# Nanobody replacements against a phage DNA packaging protein

The site on this phage DNA packaging protein from Eubacteriales posed a problem of mixed chemistry. Its helices and loops set methionine, leucine and isoleucine beside acidic and basic residues, so a nanobody (VHH) had to contend with both oily and charged surface. All structures and binding effects described here came from a prediction model and are presumably sensible estimates, but nothing was measured.

Target sequence, possibly a single domain: MAEISAELINSAKGWLRIGSRDEEIRQVVEACLMDLLIGGVVKVDPEDPLIQQALKLYLKSQFGYDSNAETFGQAYEHLKAALALCGDYNRR

Starting nanobody: QVQLVESGGGLVQAGGSLRLSCAASESLSSINAIGWFRQAPGPEREFVATIITTSGRTYYRNSVKGRFTISRDNAKNTVYLQMNNMKPEDTAVYYCAAYILVSGGIYSLEIYWGQGTQVTVSS

Folding the sequences together gives this model.
Amino acid sequence: MAEISAELINSAKGWLRIGSRDEEIRQVVEACLMDLLIGGVVKVDPEDPLIQQALKLYLKSQFGYDSNAETFGQAYEHLKAALALCGDYNRR
Amino acid sequence: QVQLVESGGGLVQAGGSLRLSCAASESLSSINAIGWFRQAPGPEREFVATIITTSGRTYYRNSVKGRFTISRDNAKNTVYLQMNNMKPEDTAVYYCAAYILVSGGIYSLEIYWGQGTQVTVSS
């Protein structure tokens, strides 16, 4: 089974402005990747700007550091649904 | 190559309970997630519940929240679905699936399915 790359975890830490809590962040990143892939976004490239945007939204919704956590979660679900309907993301 | 064996299906009256088991041929630590899906007569399987087996995080279909609980026993390589307050609309063949994350620069999943177990809820 593949590991979540250190580069992706470091990117996630940057998006959250957190310098620690690597394992906690890794688990949330894993959850996001699994949610995308199971949900029909079957080509998840960590260098893709829309995949990065989905990850950012998911992470901000889960870590709850500002009052907009629910809004981030809704935006994530909207973006995920759009990507799952897009041929560039729902086909291998 | 993960093999999955479901058990615990059967007939139950509405309001009753059942516990399904999904025994994996490999350690749960080598699997990223195990989920339960169900298929009633009709073309599609629907998501029921998932556990991220590396962290223990759980996710549920809205219609089963508060009634169904997914859990794991790492020592037995087994994931359970406890189904309480069952309703006729829960009638289906229940399948477990194992998900293994793979990467060649892009993340994707390998998915392994069990053979299914019938659950019937009578009114």
């Amino acid at each position: 089974m593949a590991e979540i790359s250190a580069e992706l975890i470091n990117s996630a830490k940057g998006w959250l402005r957190i310098g620690s809590r690597d394992e906690e962040i890794r688990q949330v990143v894993e959850a996001c990747l699994m949610d995308l892939l199971i949900g029909g976004v079957v080509k998840v490239d960590p260098e893709d700007p829309l995949i990065q945007q989905a990850l950012k939204l998911y992470l901000k919704s889960q870590f709850g550091y500002d009052s907009n956590a629910e809004t981030f979660g809704q935006a994530y679900e909207h973006l995920k649904a759009a990507l799952a309907l897009c041929g560039d993301y729902n086909r291998r | 190559q993960v093999q999955l064996v479901e058990s615990g299906g059967g007939l139950v009256q509405a309001g009753g309970s059942l516990r399904l088991s999904c025994a994996a041929s490999e350690s749960l630590s080598s699997i990223n997630a195990i989920g339960w899906f169900r298929q009633a007569p009709g073309p599609e399987r629907e998501f029921v519940a998932t556990i991220i087996t590396t962290s223990g995080r759980t996710y549920y279909r809205n219609s089963v929240k508060g009634r169904f609980t997914i859990s794991r026993d790492n020592a037995k390589n087994t994931v359970y679905l406890q189904m309480n307050n069952m309703k006729p609309e829960d009638t289906a063949v229940y399948y477990c699936a194992a998900y293994i994350l793979v990467s060649g620069g892009i993340y994707s999943l390998e998915i392994y399915w069990g053979q299914g177990t019938q659950v019937t809820v009578s009114s």

Residues are numbered sequentially along each chain, not by an antibody scheme. Each mutant was made from the best design so far and compared with it. Replacements were always in the nanobody.

## V102F

V102, in CDR3, only grazed target A2. The calculation strongly disfavored phenylalanine there. The mutant had no reliable binding geometry, perhaps because the ring was too bulky to sit beside the target's N-terminus.

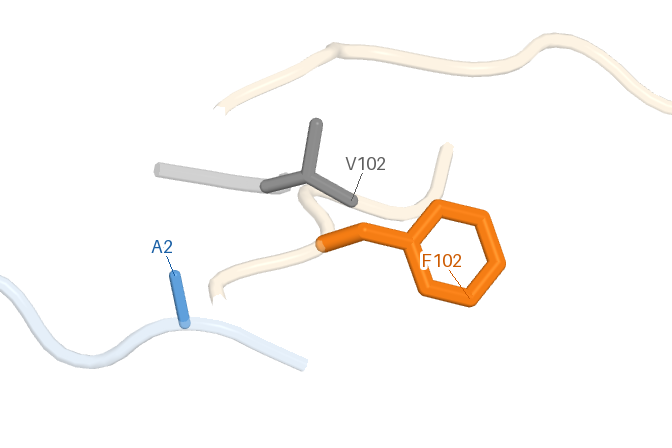
V102F laid onto the earlier pose near A2, with the old side chain gray, the new one orange and target residues blue. These views use one predicted model apiece and draw its polar contacts as dashes; the text follows the consensus of the predictions, so the two can differ.

## G105V/Y107Q

In CDR3, G105 lay at the edge of target D45 and P46. Y107 rested on target L33 and P46, hydrogen-bonded to the S5 backbone and paired backbones with V44. The double replacement was predicted to be highly deleterious, and the model could not place the mutant with confidence. Losing the ring or restricting the flexible glycine position could each have been responsible.

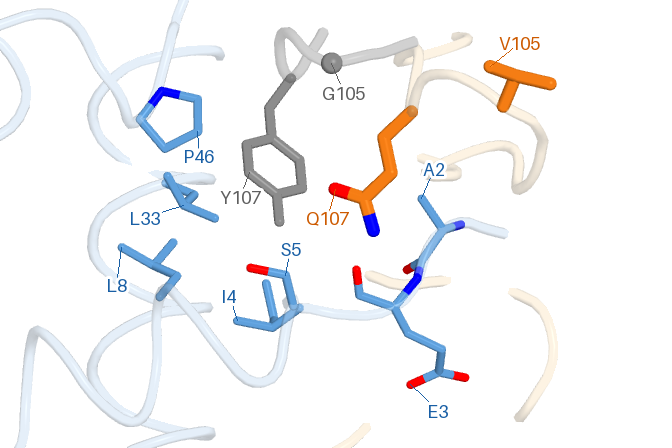
Y107Q and G105V laid onto the earlier pose, with target residues including S5, L33 and P46.

## N32D/L109S

N32 in CDR1 touched target M1 and M34 and hydrogen-bonded to E30, while L109 in CDR3 lay against target M34 and L37. Predicted binding diminished sharply, leaving no trustworthy pose. Aspartate would face the like charge of E30, and serine would uncover a hydrophobic patch, so either may have hurt.

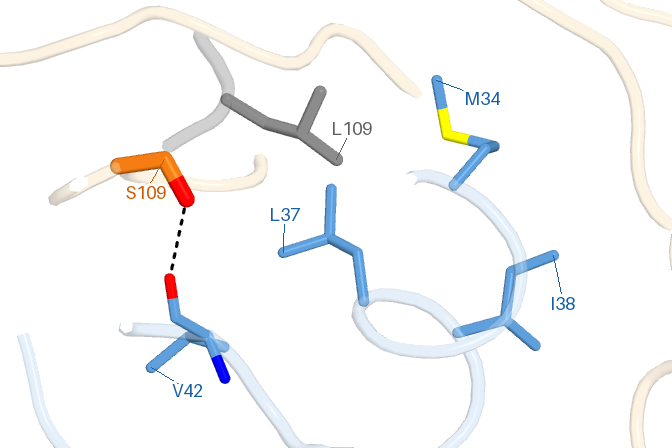
L109S beside target M34, L37, I38 and V42.

## S55N/G105F

S55 in CDR2 leaned on target Q27, and G105 had only marginal contact with target D45 and P46. This mutant was heavily disfavored by the calculation and found no convincing placement. A second failure involving G105 hinted that the loop needed glycine, although neither mutant tested it alone.

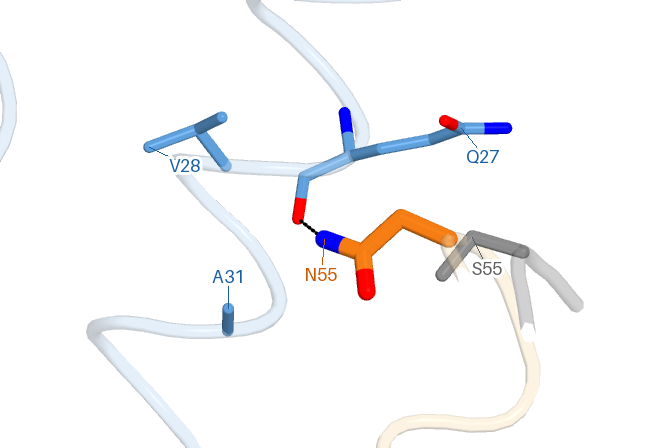
S55N near target Q27, V28 and A31.

## I106V

I106 in CDR3 lay along the target loop formed by K43, V44 and D45. Shortening it to valine was predicted to be neutral. Valine touched the same residues, suggesting that the extra carbon added little. The best design so far kept isoleucine.

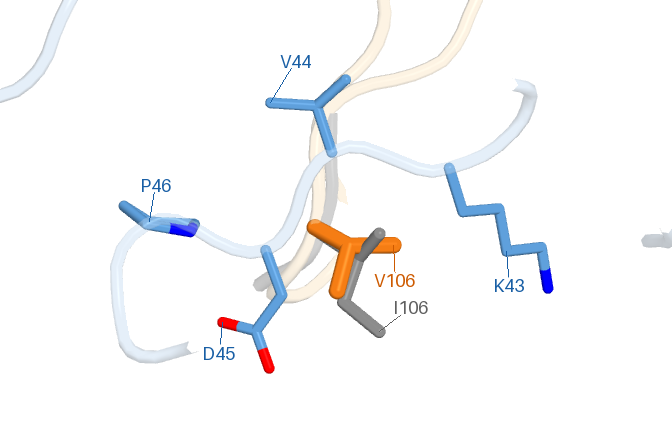
I106V against target K43, V44, D45 and P46.

## L101S/S108K

Both positions were in CDR3, where L101 made a backbone hydrogen bond with target A2 and S108 brushed target L37 and V42. The modelled interface deteriorated badly, and no dependable pose emerged. Serine could in principle keep the backbone bond, so the cause may have been the loss of leucine's bulk or a charge placed beside nonpolar residues.

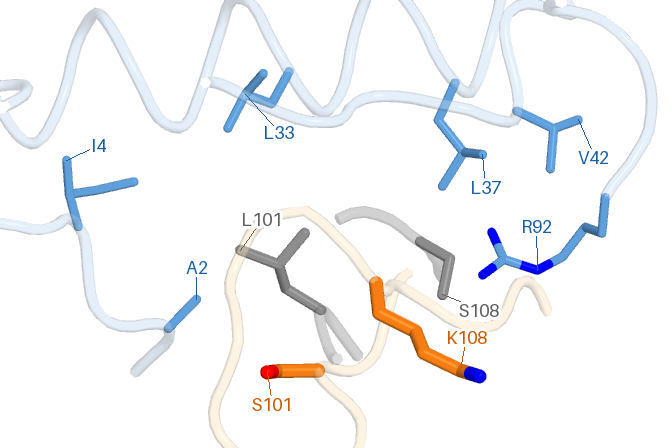
L101S and S108K with target residues including A2, L33, L37 and V42.

## V102T/I106T

Threonine replaced both V102, which skimmed target A2, and I106, which covered target K43, V44 and D45. The pair was predicted to diminish binding. T102 still only skimmed A2, while T106 kept V44 and D45 but lost K43. Since the similarly sized valine had been tolerated at 106, added polarity was a plausible cause, though either position could have contributed.

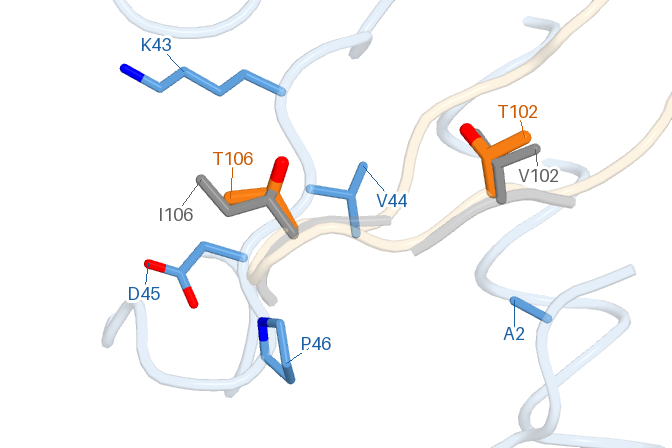
I106T and V102T with target A2 and the loop from K43 to P46.

## S55I/Y59M

In CDR2, S55 contacted target Q27, and Y59 was only loosely adjacent to target A31 and Y58. The calculation favored this mutant, which became the best design so far. I55 reached A31 as well as Q27, M59 lightly touched target D35, and nanobody L101 gained contact with target M34. Broader nonpolar coverage of the helix may have helped, but the two replacements were not separated.

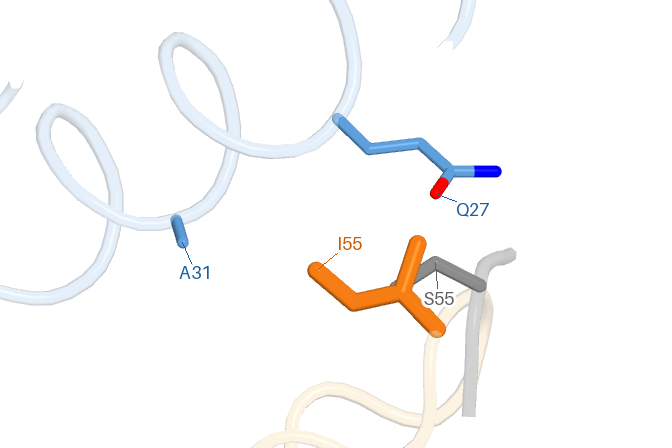
S55I beside target Q27 and A31.

## A33E

Nanobody A33, in CDR1, sat just within reach of target M34 and I38. Glutamate was predicted to be very deleterious. It made no firmer contact, CDR3 rearranged its contacts, and nanobody T54 lost target M1 and its hydrogen bond to E30. A carboxylate was probably costly to accommodate beside this oily patch.

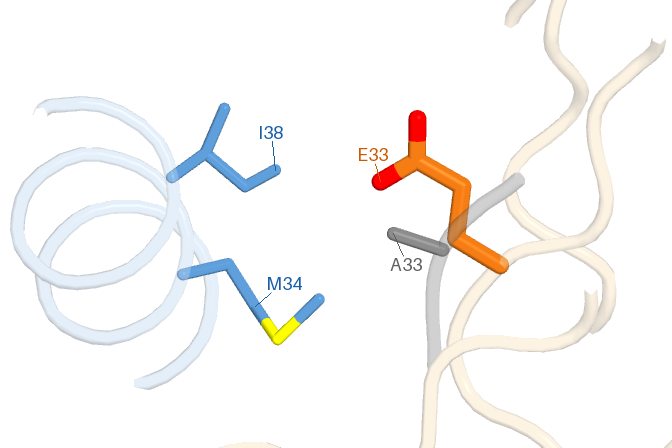
A33E near target M34 and I38.

## Y99V

Y99 in CDR3 rested against target I38. With valine in its place, the modelled interface deteriorated greatly. V99 touched target M34 instead of I38, and nanobody T54 again lost target M1 and E30. The short, branched side chain apparently could not fill the space up to I38.

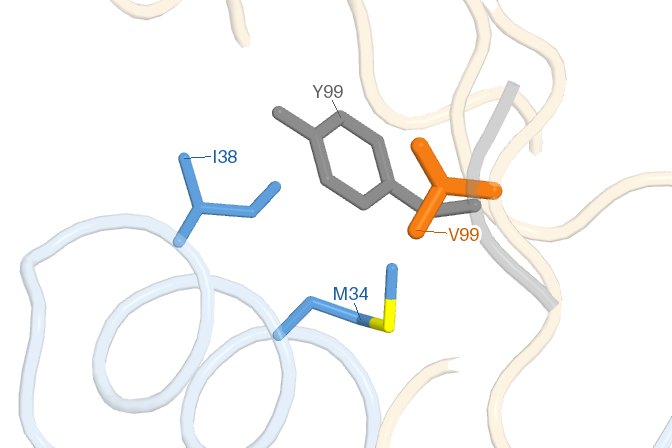
Y99V with target M34 and I38.

## T54A/Y99N

T54 in CDR2 touched target M1 and hydrogen-bonded to E30, while Y99 covered target I38. The calculation strongly disfavored the combination and gave no credible pose. A short, polar asparagine seemed a poor partner for I38, although the missing threonine hydroxyl could also have mattered in this design.

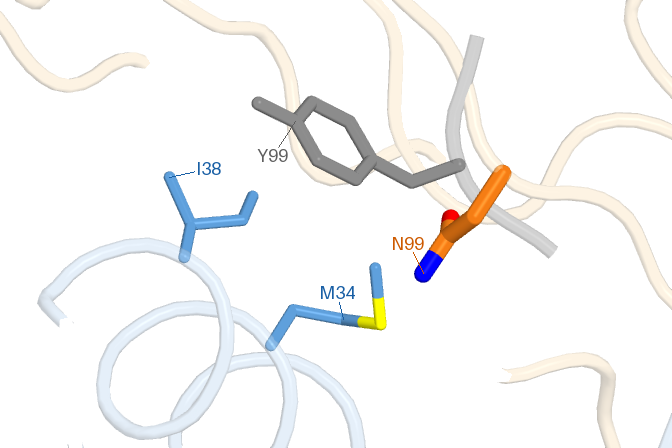
Y99N laid onto the earlier pose beside target M34 and I38.

## T53R

T53 in CDR2 had no consistent contact with the target. Arginine was predicted to boost binding, and the mutant became the best design so far. R53 lay against target M1 and formed a salt bridge with E30, which probably outweighed the nearby positive charge of target R26. Nanobody T54 shifted its hydrogen bond from E30 to the Q27 backbone, and nanobody R57 traded a hydrogen bond to target Q62 for a salt bridge with D35.

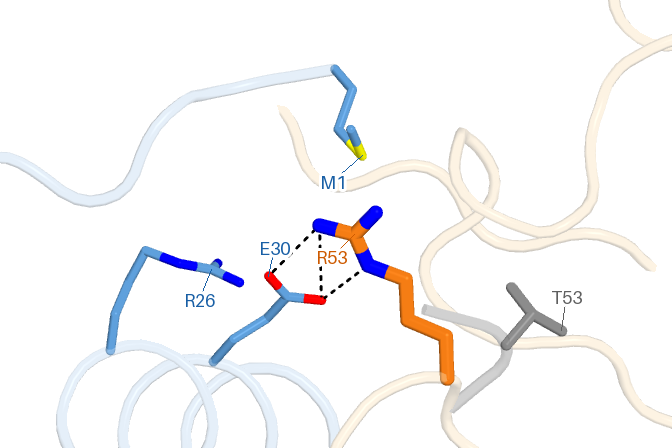
T53R with target M1, R26 and E30.

## R53Y/T54M

R53 contacted target M1 and paired with E30, while T54 sat against target Q27 and E30 and hydrogen-bonded to the helix backbone. Replacing both was predicted to diminish binding severely. Y53 made no stable contact, and M54 only grazed target R26, Q27 and E30. The lost salt bridge was a likely cause, and methionine may also have been too large to sit close to the helix.

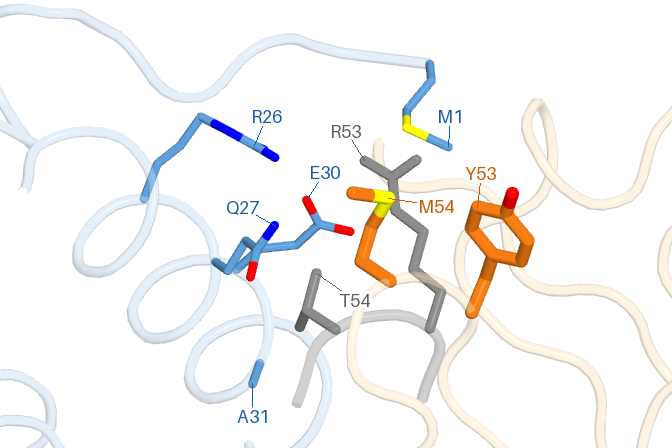
T54M and R53Y near target M1, R26, Q27, E30 and A31.

## Y107F

Y107 hydrogen-bonded to the target S5 backbone, touched L33 and P46, and paired backbones with V44. Removing its hydroxyl left predicted binding about the same. F107 lost the S5 bond but kept the backbone pairing and nestled among target L8, L33, V44 and P46. The ring thus seemed to matter more than the hydroxyl. Tyrosine stayed in the best design so far.

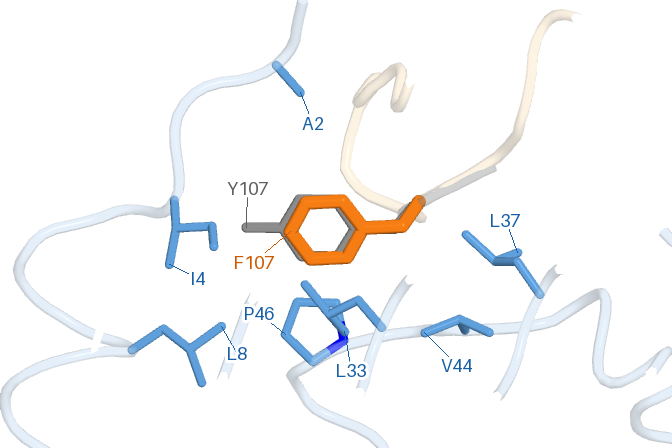
Y107F among target residues including L8, L33, V44 and P46.

## S30W/V102I

S30 in CDR1 made glancing contact with target M1, as V102 did with target A2. The calculation disfavored enlarging both. W30 settled against M1, but nanobody N32 lost that contact, and I102 gained nothing on A2. Tryptophan may merely have displaced an existing interaction, though the contacts did not clearly explain the decline.

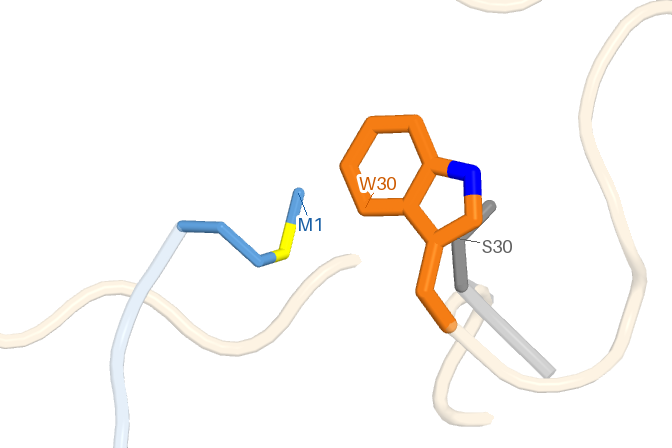
S30W next to target M1.

## L109D

L109 now spanned target M34, L37 and I38. Aspartate was predicted to be severely deleterious, and the complex could not be modelled with confidence. Burying a charge against these hydrophobic side chains was probably expensive, consistent with the earlier result for the mutant containing L109S.

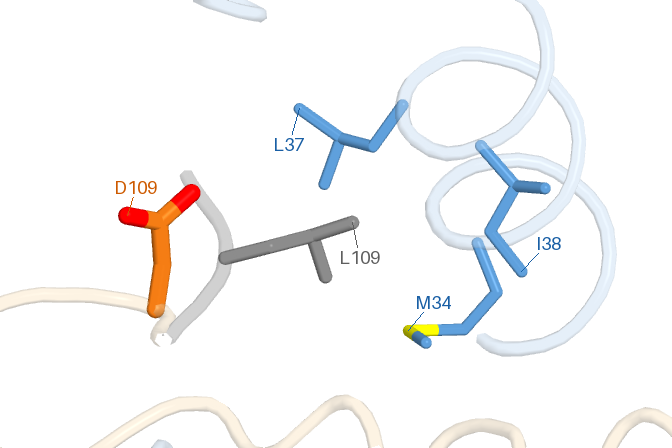
L109D laid onto the earlier pose against target M34, L37 and I38.

## T54A/Y99M

T54 touched target Q27 and E30 and hydrogen-bonded to the backbone of Q27 and A31, while Y99 lay on target I38. The modelled interface improved, making this mutant the best design so far. A54 fitted against Q27, E30 and A31, and M99 kept I38, which was now also contacted by nanobody F47 in the framework and T50 and I52 in CDR2.

Methionine may have supplied the reach that valine and asparagine lacked while letting its neighbors close in. Neither replacement was isolated, and the earlier T54A/Y99N mutant had also lacked R53, so the credit could not be divided.

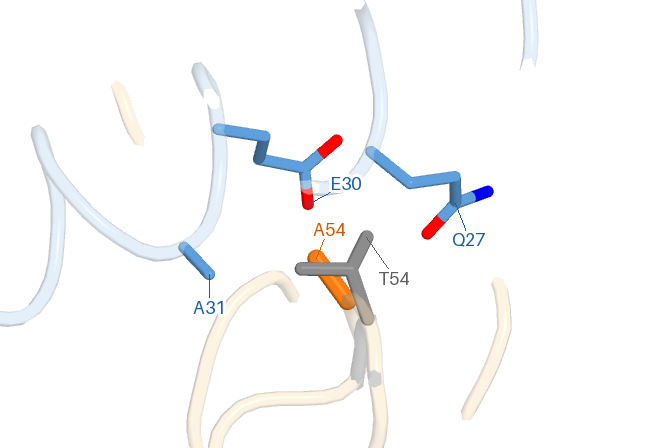
T54A against target Q27, E30 and A31.

## R57L

R57 in CDR2 formed salt bridges with target D35 and E77 and hydrogen-bonded to Y58, but lay near the like charge of K80. Leucine was predicted to be neutral and was not carried forward. L57 kept only a packing contact with D35, and nanobody I52 lost target A31. The salt bridges may have been offset by repulsion from K80 and the cost of shedding water.

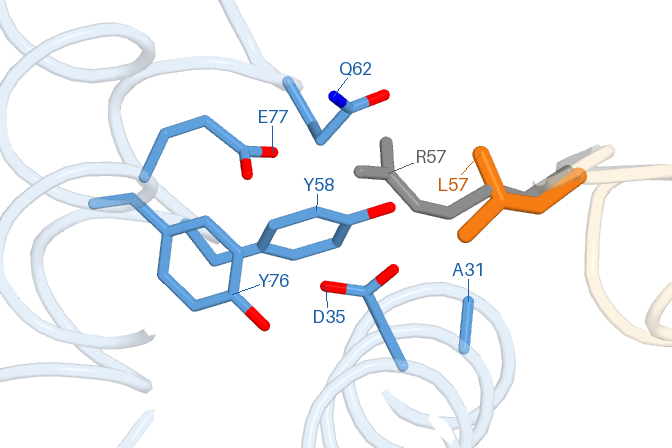
R57L with target residues including D35, Y58 and E77.

## The resulting design

The best design overall carried T53R/T54A/S55I/Y59M/Y99M. Its interface was modelled with confidence, and its predicted binding was far better than that of the starting nanobody.

Final sequence: QVQLVESGGGLVQAGGSLRLSCAASESLSSINAIGWFRQAPGPEREFVATIIRAIGRTMYRNSVKGRFTISRDNAKNTVYLQMNNMKPEDTAVYYCAAMILVSGGIYSLEIYWGQGTQVTVSS

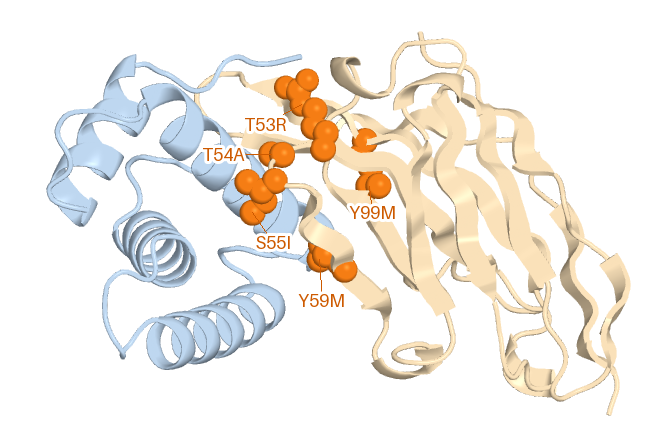
The final complex, with the target pale blue, the nanobody pale orange and side chains that differ from the start as orange spheres.

## What this target wants from a binder

The predictions favored nonpolar cover for target M34, L37 and I38. Nanobody L109 and a long side chain at 99, methionine or tyrosine, provided it, supported by F47, T50, I52, M59 and L101. Farther along the helix, they favored arginine at 53 to pair with target E30, alongside the hydrogen bond from N32, with a small residue at 54 and isoleucine at 55 against target Q27 and A31.

In CDR3, the preferred designs kept the backbone bonds from 101 to target A2 and from 107 to target V44. They had an aromatic ring at 107 and isoleucine or valine at 106. The Y107 hydroxyl and the R57 salt bridges appeared dispensable.

The calculations argued against acidic residues at nanobody 33 or 109, a short side chain at 99 and phenylalanine at 102. Mutants that replaced G105, N32 or L101 also fared poorly, but each carried a second replacement, so those warnings were less certain.